Researcher: The target is the probable RNA-binding protein EIF1AD from Bemisia tabaci.

Target sequence: MTEPTAEQKIVKILSGKGNYLHEAELPDKTKFLISMPSKFRRNVWIKNGDFVIVDPIKEGNKVKGEISKVLTKDYIKYLRTANCWPEEFDEVKNEVSNRPPIEDSYSSSSSSDSE

Starting nanobody, numbered sequentially like the target: QVQLQESGGGLVQAGGSLRLSCAASGGTISTYNMAWFRQAPGKAREFAAGIYGDSGITDYEDSVKGRFTISRDNAKNTMYLQMNSLKPEDTAVYYCAAVEDDIWTPIYRASNYDYWGKGTQVTVSS

Backbone model:
């Protein structure tokens, strides 16, 4: 497990957009499209609410980043211990309700597209 | 260089609808982040809805989500705000704003916007 580089970003997956594209958000709620690189497409499953590390794409049109790493719970725990985890993502994760979000078939803590 | 002009404001009864337009000139809006901000009397200007430049991702303030729809017609170089189920608290001057799309730029922060329209009044009577 490695820490993100200075240029890499930790982002939250909001939704799939087809063609291996995902809508994601930064801790400050900035939203953009990211791509799943071909090396992961057969082996990696991503769902809404997952976290990933992305490499920024400065010169891209629609797509602003490419997924470098899909973060597991153990990886996230490692990043917390290394002081590399954004606190803003804990606010979303720490919803006080003991029940799952009712109006969605999946958890989406605050974004515009939680049903 | 980019100039923005809002239109479509007016007086409407609560529960009614309005469609605001923001016509742009001096630049192509399809690559700009654009947003609608609103300012009620005696209140700070607040974000209502935004659309990211190249991606076209939209975002909304919670109080308007599900009632307002932002859209863009690149052929007409115009952004729209469809406002449905209007409430008296939606009464405000509505401003369109634009800024060149830059990687990792928040859509909701007014200080990030370079170009502003003059505003159009929306008044919702009870």
């Amino acid at each position: 497990m490695t820490e993100p580089t200075a240029e890499q970003k930790i982002v939250k997956i909001l939704s799939g957009k087809g063609n291996y594209l995902h809508e994601a958000e930064l801790p400050d709620k900035t939203k953009f499209l990211i791509s799943m690189p071909s090396k992961f497409r057969r082996n990696v499953w991503i769902k809404n609410g997952d976290f990933v590390i992305v490499d920024p794409i400065k010169e891209g049109n629609k797509v602003k980043g490419e997924i470098s790493k899909v973060l597991t719970k153990d990886y996230i725990k490692y990043l917390r211990t290394a002081n590399c985890w954004p606190e803003e993502f804990d606010e979303v994760k720490n919803e006080v309700s003991n029940r799952p979000p009712i109006e969605d078939s999946y958890s989406s803590s605050s974004s515009s597209d939680s049903e | 260089q980019v100039q923005l002009q809002e239109s479509g404001g007016g007086l409407v009864q609560a529960g009614g609808s309005l469609r605001l337009s923001c016509a742009a000139s001096g630049g192509t809006i399809s690559t700009y982040n654009m947003a609608w901000f609103r300012q009620a009397p005696g209140k700070a200007r607040e974000f209502a809805a935004g659309i990211y430049g190249d991606s076209g991702i939209t975002d909304y303030e919670d109080s308007v989500k599900g009632r307002f729809t932002i859209s863009r017609d690149n052929a007409k170089n115009t952004m729209y705000l469809q406002m449905n189920s209007l409430k008296p608290e939606d009464t405000a001057v509505y401003y369109c704003a634009a800024v060149e799309d830059d990687i990792w730029t928040p859509i909701y922060r007014a200080s990030n916007y370079d170009y502003w329209g003059k505003g159009t009044q929306v008044t919702v009577s009870s």

Modeller: All structures and binding changes here are computed predictions, not measurements.

Researcher: The first candidate has glutamate in place of the binder's Asp54, in CDR2. Keep it or drop it?

Modeller: Keep it as the template; predicted binding improves. Asp54 touches the target's Asn61 and forms a salt bridge with Lys64. Glu54 keeps Asn61 and trades that bridge for contact with Lys62, so its extra reach may suit this target loop.

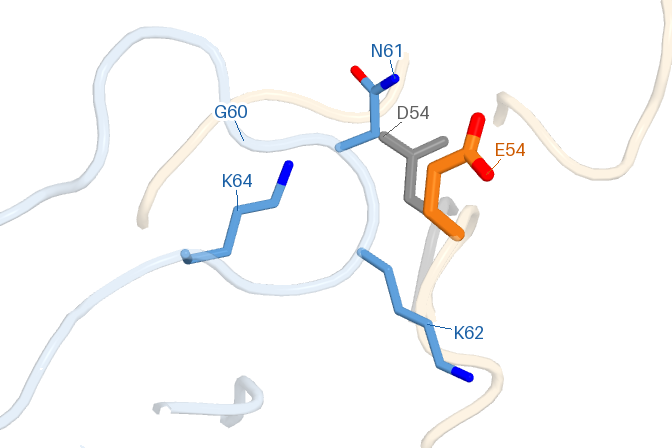
Glutamate (orange) in place of Asp54 (gray), near target Asn61, Lys62 and Lys64 (blue). Throughout, dashed lines are the polar contacts of just the one model drawn; the text follows the consensus of the predictions, so the two can differ.

Researcher: Does binding rise or fall with aspartate in place of Glu54 and, in CDR3, isoleucine in place of Thr105 and leucine in place of Ala110?

Modeller: It is predicted to fall. The complex cannot be placed reliably. Thr105 only grazes the target's Thr30 and Ala110 has no stable contact, so undoing the earlier gain may contribute, but no mutation is isolated.

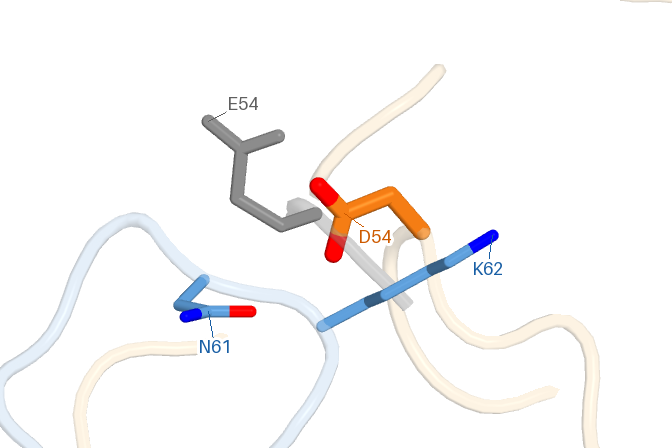
Aspartate in place of Glu54, near target Asn61 and Lys62.

Researcher: Would glutamate in place of Tyr52, methionine in place of Trp104 and histidine in place of Tyr108 loosen the hold?

Modeller: Yes, the predicted hold loosens greatly, leaving no trustworthy pose. In the template, CDR2's Tyr52 and CDR3's Tyr108 hydrogen-bond to the target backbone at Lys31 and Asp28, respectively. Trp104, also in CDR3, lies against target Lys9, Leu26, Phe32, Pro56 and Lys64. Replacing all three large aromatics probably removes too much contact surface.

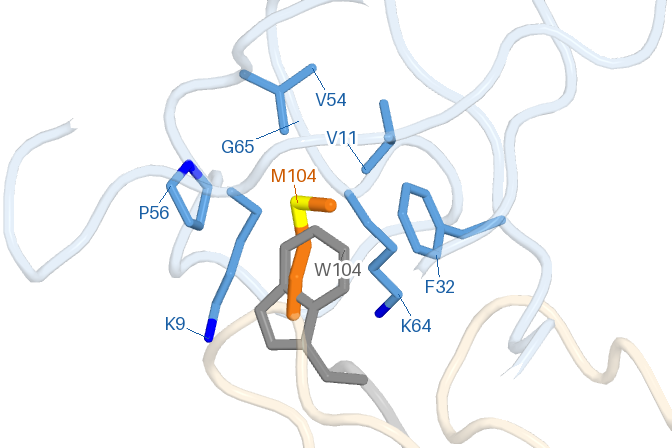
Methionine in place of Trp104, near target Lys9, Phe32, Pro56 and Lys64.

Researcher: What's the effect of glycine in place of Asp102, isoleucine in place of Thr105 and glutamine in place of Ser111, all in CDR3?

Modeller: Positive, strongly so in the prediction, and this becomes the template. Gly102 newly brushes the target's Lys64, Ile105 still only grazes Thr30, and position 111 remains without steady contact. However, the binder shifts, bringing its Ile103 against target Pro56 and Lys58. Glycine's flexibility might let the loop settle, though the credit belongs to the set.

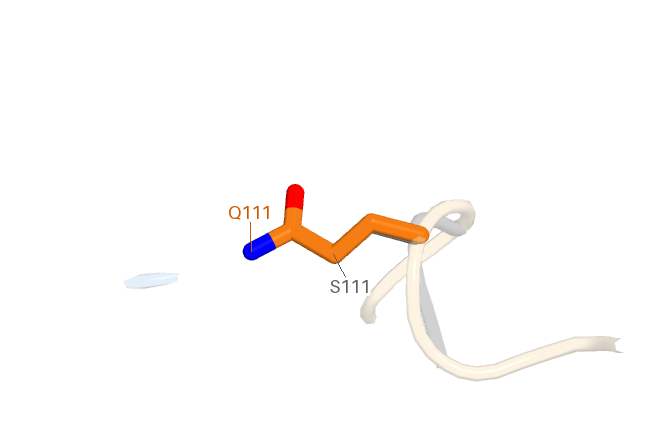
Glutamine in place of Ser111, with the old binder laid onto the new pose and no target residue close enough to draw.

Researcher: Is leucine in place of Ile103, with phenylalanine in place of Tyr108 and serine in place of Gln111, an upgrade?

Modeller: Yes, a predicted upgrade, and the new template. The pose shifts again, and Leu103 adds the target's Lys64 to Pro56 and Lys58, perhaps fitting better along the lysines' nonpolar stems. Phe108 gives up the hydrogen bond but rests against target Asp28 and Lys29. Neither that bond nor Gln111 appears essential.

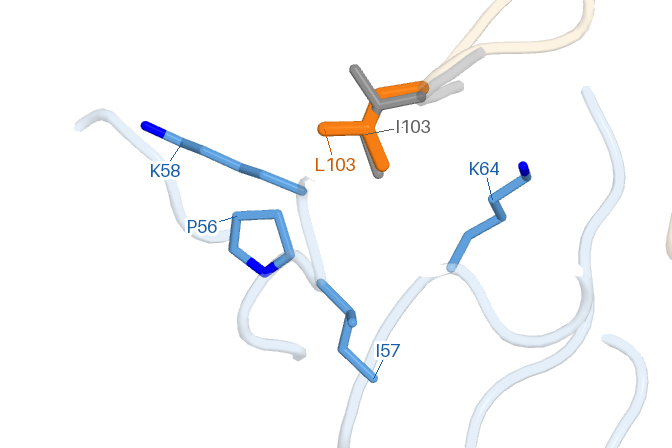
Leucine in place of Ile103, near target Pro56, Lys58 and Lys64.

Researcher: Would you keep leucine in place of Tyr52, tyrosine in place of Trp104 and tyrosine in place of CDR3's Arg109?

Modeller: Drop them; predicted binding suffers badly, and the placement is uncertain. Leucine has no side-chain donor for the target's Lys31 backbone, Tyr104 is smaller than tryptophan, and Tyr109 cannot reproduce arginine's salt bridge with target Asp28. Any of these could matter.

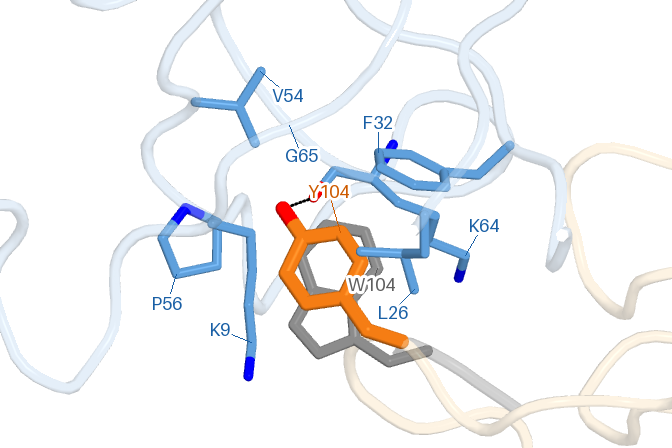
Tyrosine in place of Trp104, near target Leu26, Phe32 and Pro56.

Researcher: Within CDR2, is binding gained or lost with arginine in place of Tyr52, alanine in place of Ser55 and leucine in place of Ile57?

Modeller: Much is likely to be lost, although many contacts survive. Arg52 keeps the hydrogen bond to the target's Lys31 but leans on Phe32 instead. Ala55 still meets Leu33, and Leu57 retains Glu23, Lys31, Phe32 and Leu33. Elsewhere, the binder's Glu54 leaves Asn61 and its Arg109 loses the Asp28 bridge, which may explain part of the decline.

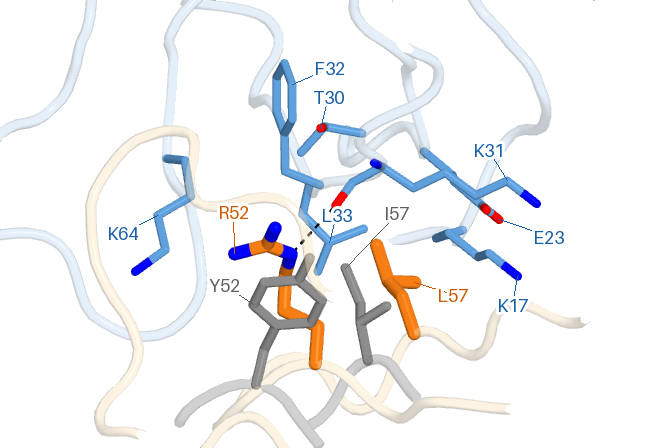
Leucine in place of Ile57 and arginine in place of Tyr52, near target Glu23, Lys31, Phe32 and Leu33.

Researcher: In CDR3, would leucine in place of Asp101, serine in place of Leu103 and leucine in place of Pro106 weaken the grip?

Modeller: Yes, sharply in the prediction, with no dependable pose. Asp101's salt bridge to the target's Lys64 becomes impossible, and serine offers little of Leu103's nonpolar surface. Pro106 only skims target Asp28 and Thr30, but may help shape the loop.

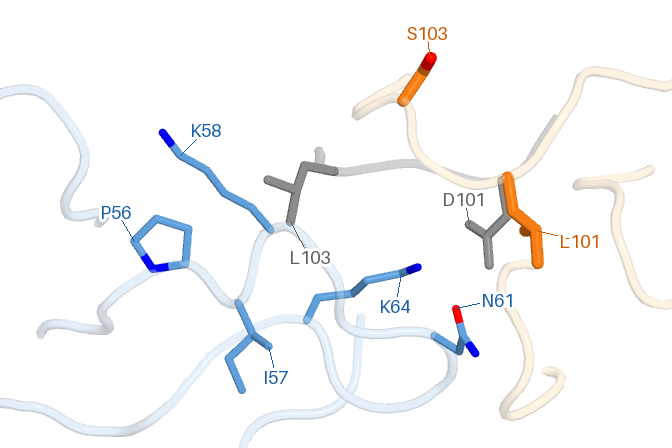
Serine in place of Leu103 and leucine in place of Asp101, overlaid on the template's pose near target Pro56, Lys58 and Lys64.

Researcher: What's the effect of lysine in place of Ile57, tyrosine in place of Asp101 and leucine in place of Ile105?

Modeller: Strongly negative, as modelled. The pose is unresolved, so I can only infer why. Lysine brings charge to a spot beside the target's Lys31 and hydrophobic Phe32 and Leu33, while Tyr101 removes the charge that pairs with Lys64. Ile105 has little contact to lose.

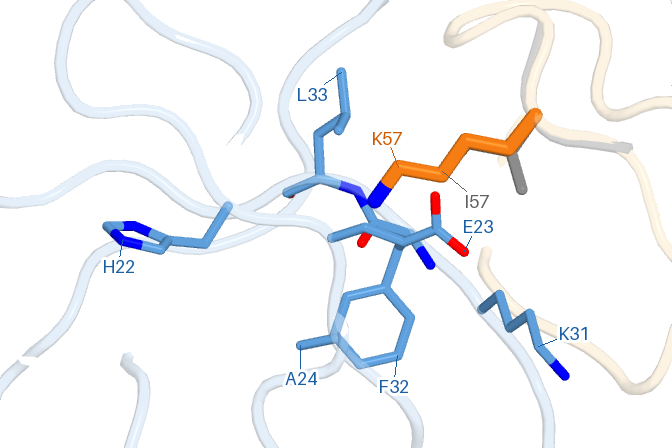
Lysine in place of Ile57, overlaid on the template's pose near target Glu23, Lys31, Phe32 and Leu33.

Researcher: Does serine in place of Glu54, with lysine in place of Ile57 and isoleucine in place of Trp104, improve on the template?

Modeller: No, it's a large predicted downgrade, without a credible placement. Serine may be too short for the target's Asn61 and Lys62, and position 57 is again charged. Isoleucine is hydrophobic, but probably cannot span tryptophan's patch.

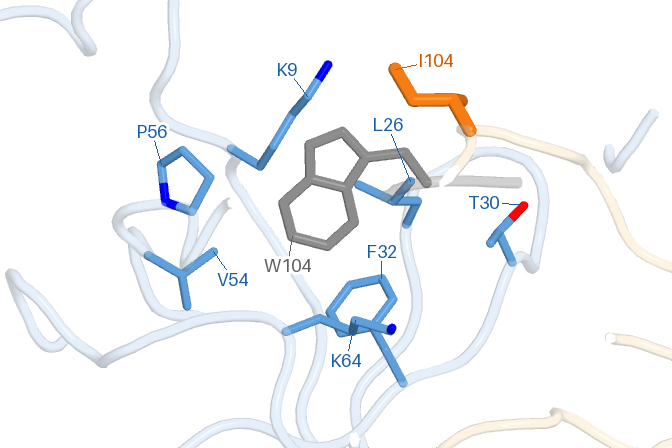
Isoleucine in place of Trp104, overlaid on the template's pose near target Leu26, Phe32 and Pro56.

Researcher: Keep or drop aspartate in place of Ile57, valine in place of Trp104 and histidine in place of Arg109?

Modeller: Drop them; expected binding falls steeply and no clear pose emerges. Aspartate could repel the target's Glu23, valine covers little surface, and mostly neutral histidine is a poor salt-bridge partner for target Asp28. Their shares cannot be separated.

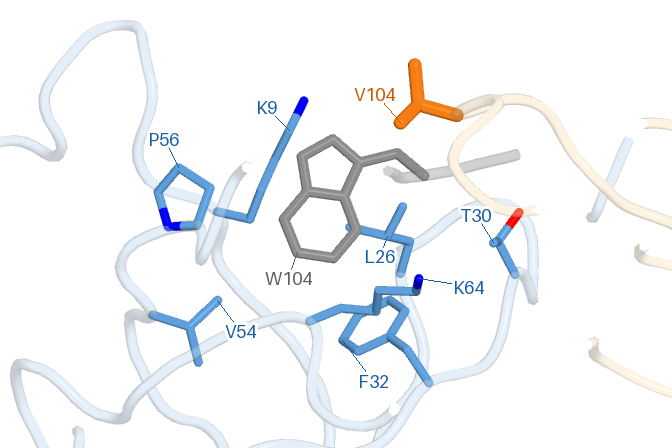
Valine in place of Trp104, overlaid on the template's pose near target Leu26, Phe32 and Pro56.

Researcher: Does glutamate in place of Trp104, alone, gain or lose binding?

Modeller: It is likely to lose a great deal. Glu104 forms a salt bridge with the target's Lys9 and still touches Leu26, but abandons Phe32, Pro56 and Lys64. The binder shifts: its Tyr52 picks up Thr30 and its Leu103 reaches Phe32, while its Asp59 loses packing against Lys31, and its Phe108 and Arg109 let go of Asp28. This single mutation suggests that the broad indole ring anchors the interface in a way a charge pair cannot.

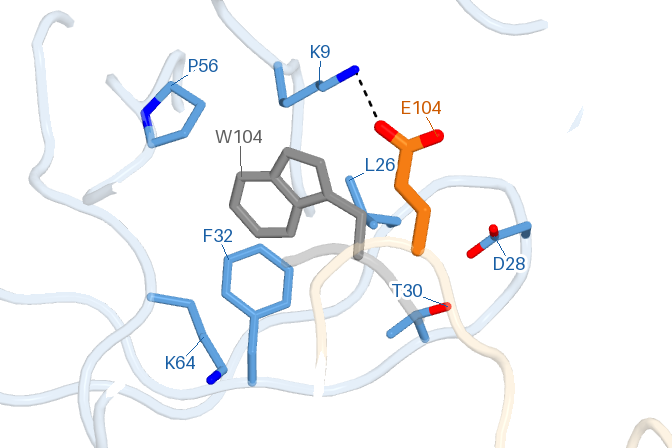
Glutamate in place of Trp104, near target Lys9, Leu26, Phe32 and Pro56.

Researcher: Would alanine in place of Tyr52, arginine in place of Ser55 and threonine in place of Phe108 loosen the hold?

Modeller: Yes, the computed hold is far weaker and the arrangement doubtful. The rings resting against the target's Lys31, Asp28 and Lys29 are gone, and bulky arginine may crowd target Leu33, where small serine fits.

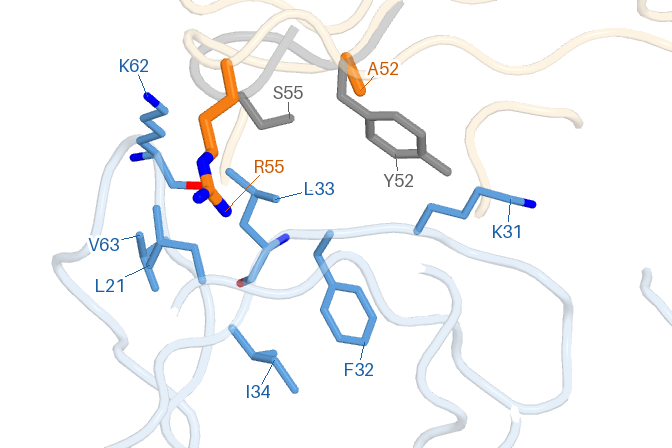
Arginine in place of Ser55 and alanine in place of Tyr52, overlaid on the template's pose near target Lys31, Leu33 and Lys62.

Researcher: And the effect of tyrosine in place of CDR2's Asp59, glycine in place of Leu103 and valine in place of Pro106?

Modeller: Very negative in the prediction, with no convincing pose. Tyrosine cannot supply Asp59's salt bridge to the target's Lys31, glycine has no side chain to cover Pro56, and losing proline may slacken CDR3.

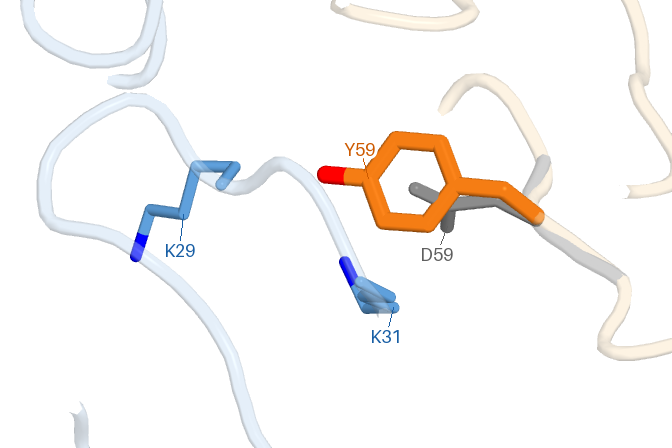
Tyrosine in place of Asp59, overlaid on the template's pose near target Lys29 and Lys31.

Researcher: Is threonine in place of Ser55, with leucine in place of Ile57 and threonine in place of Arg109, an upgrade?

Modeller: No, a large predicted downgrade. Thr55 adds the target's Lys62, but Leu57 loses Leu33 and Thr109 forfeits the Asp28 bridge. The binder's Tyr52 and Phe108 gain target Thr30, and its Thr58 backbone hydrogen-bonds to Lys31. These additions apparently do not make up for the losses.

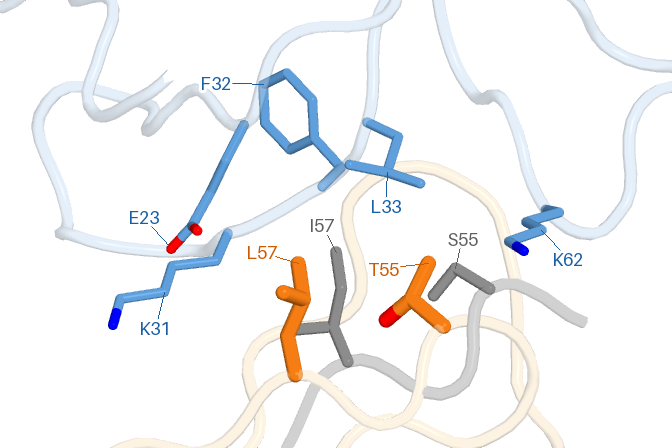
Leucine in place of Ile57 and threonine in place of Ser55, near target Glu23, Phe32, Leu33 and Lys62.

Researcher: Which design comes out best overall?

Modeller: The fifth candidate, carrying Glu54, Gly102, Leu103, Ile105 and Phe108. Its interface is modelled confidently, and its predicted binding is far better than the starting nanobody's.

Final sequence: QVQLQESGGGLVQAGGSLRLSCAASGGTISTYNMAWFRQAPGKAREFAAGIYGESGITDYEDSVKGRFTISRDNAKNTMYLQMNSLKPEDTAVYYCAAVEDGLWIPIFRASNYDYWGKGTQVTVSS

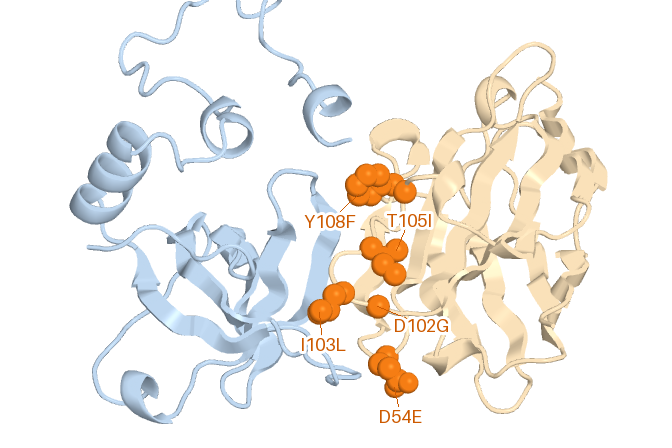
The final complex, with the target pale blue, the binder pale orange and side chains that differ from the start as orange spheres.

Researcher: What does this target want from a binder?

Modeller: The predictions favor tryptophan at binder position 104, covering the target's Leu26, Phe32 and Pro56 between Lys9 and Lys64. Around it, they favor nonpolar Leu103 against Pro56 and Lys58, Ile57 against Phe32 and Leu33, a small residue at 55, and aromatic rings at 52 and 108, with Tyr52 bonding to the Lys31 backbone.

Charge belongs in specific places: binder Asp59 with target Lys31, Asp101 with Lys64, and Arg109 with Asp28, while glutamate is preferred over aspartate at 54. The predictions argue against shrinking Trp104, putting charge at 57 or removing those salt bridges. Only the preferences at 54 and 104 rest on single mutations; the others are inferred from combinations.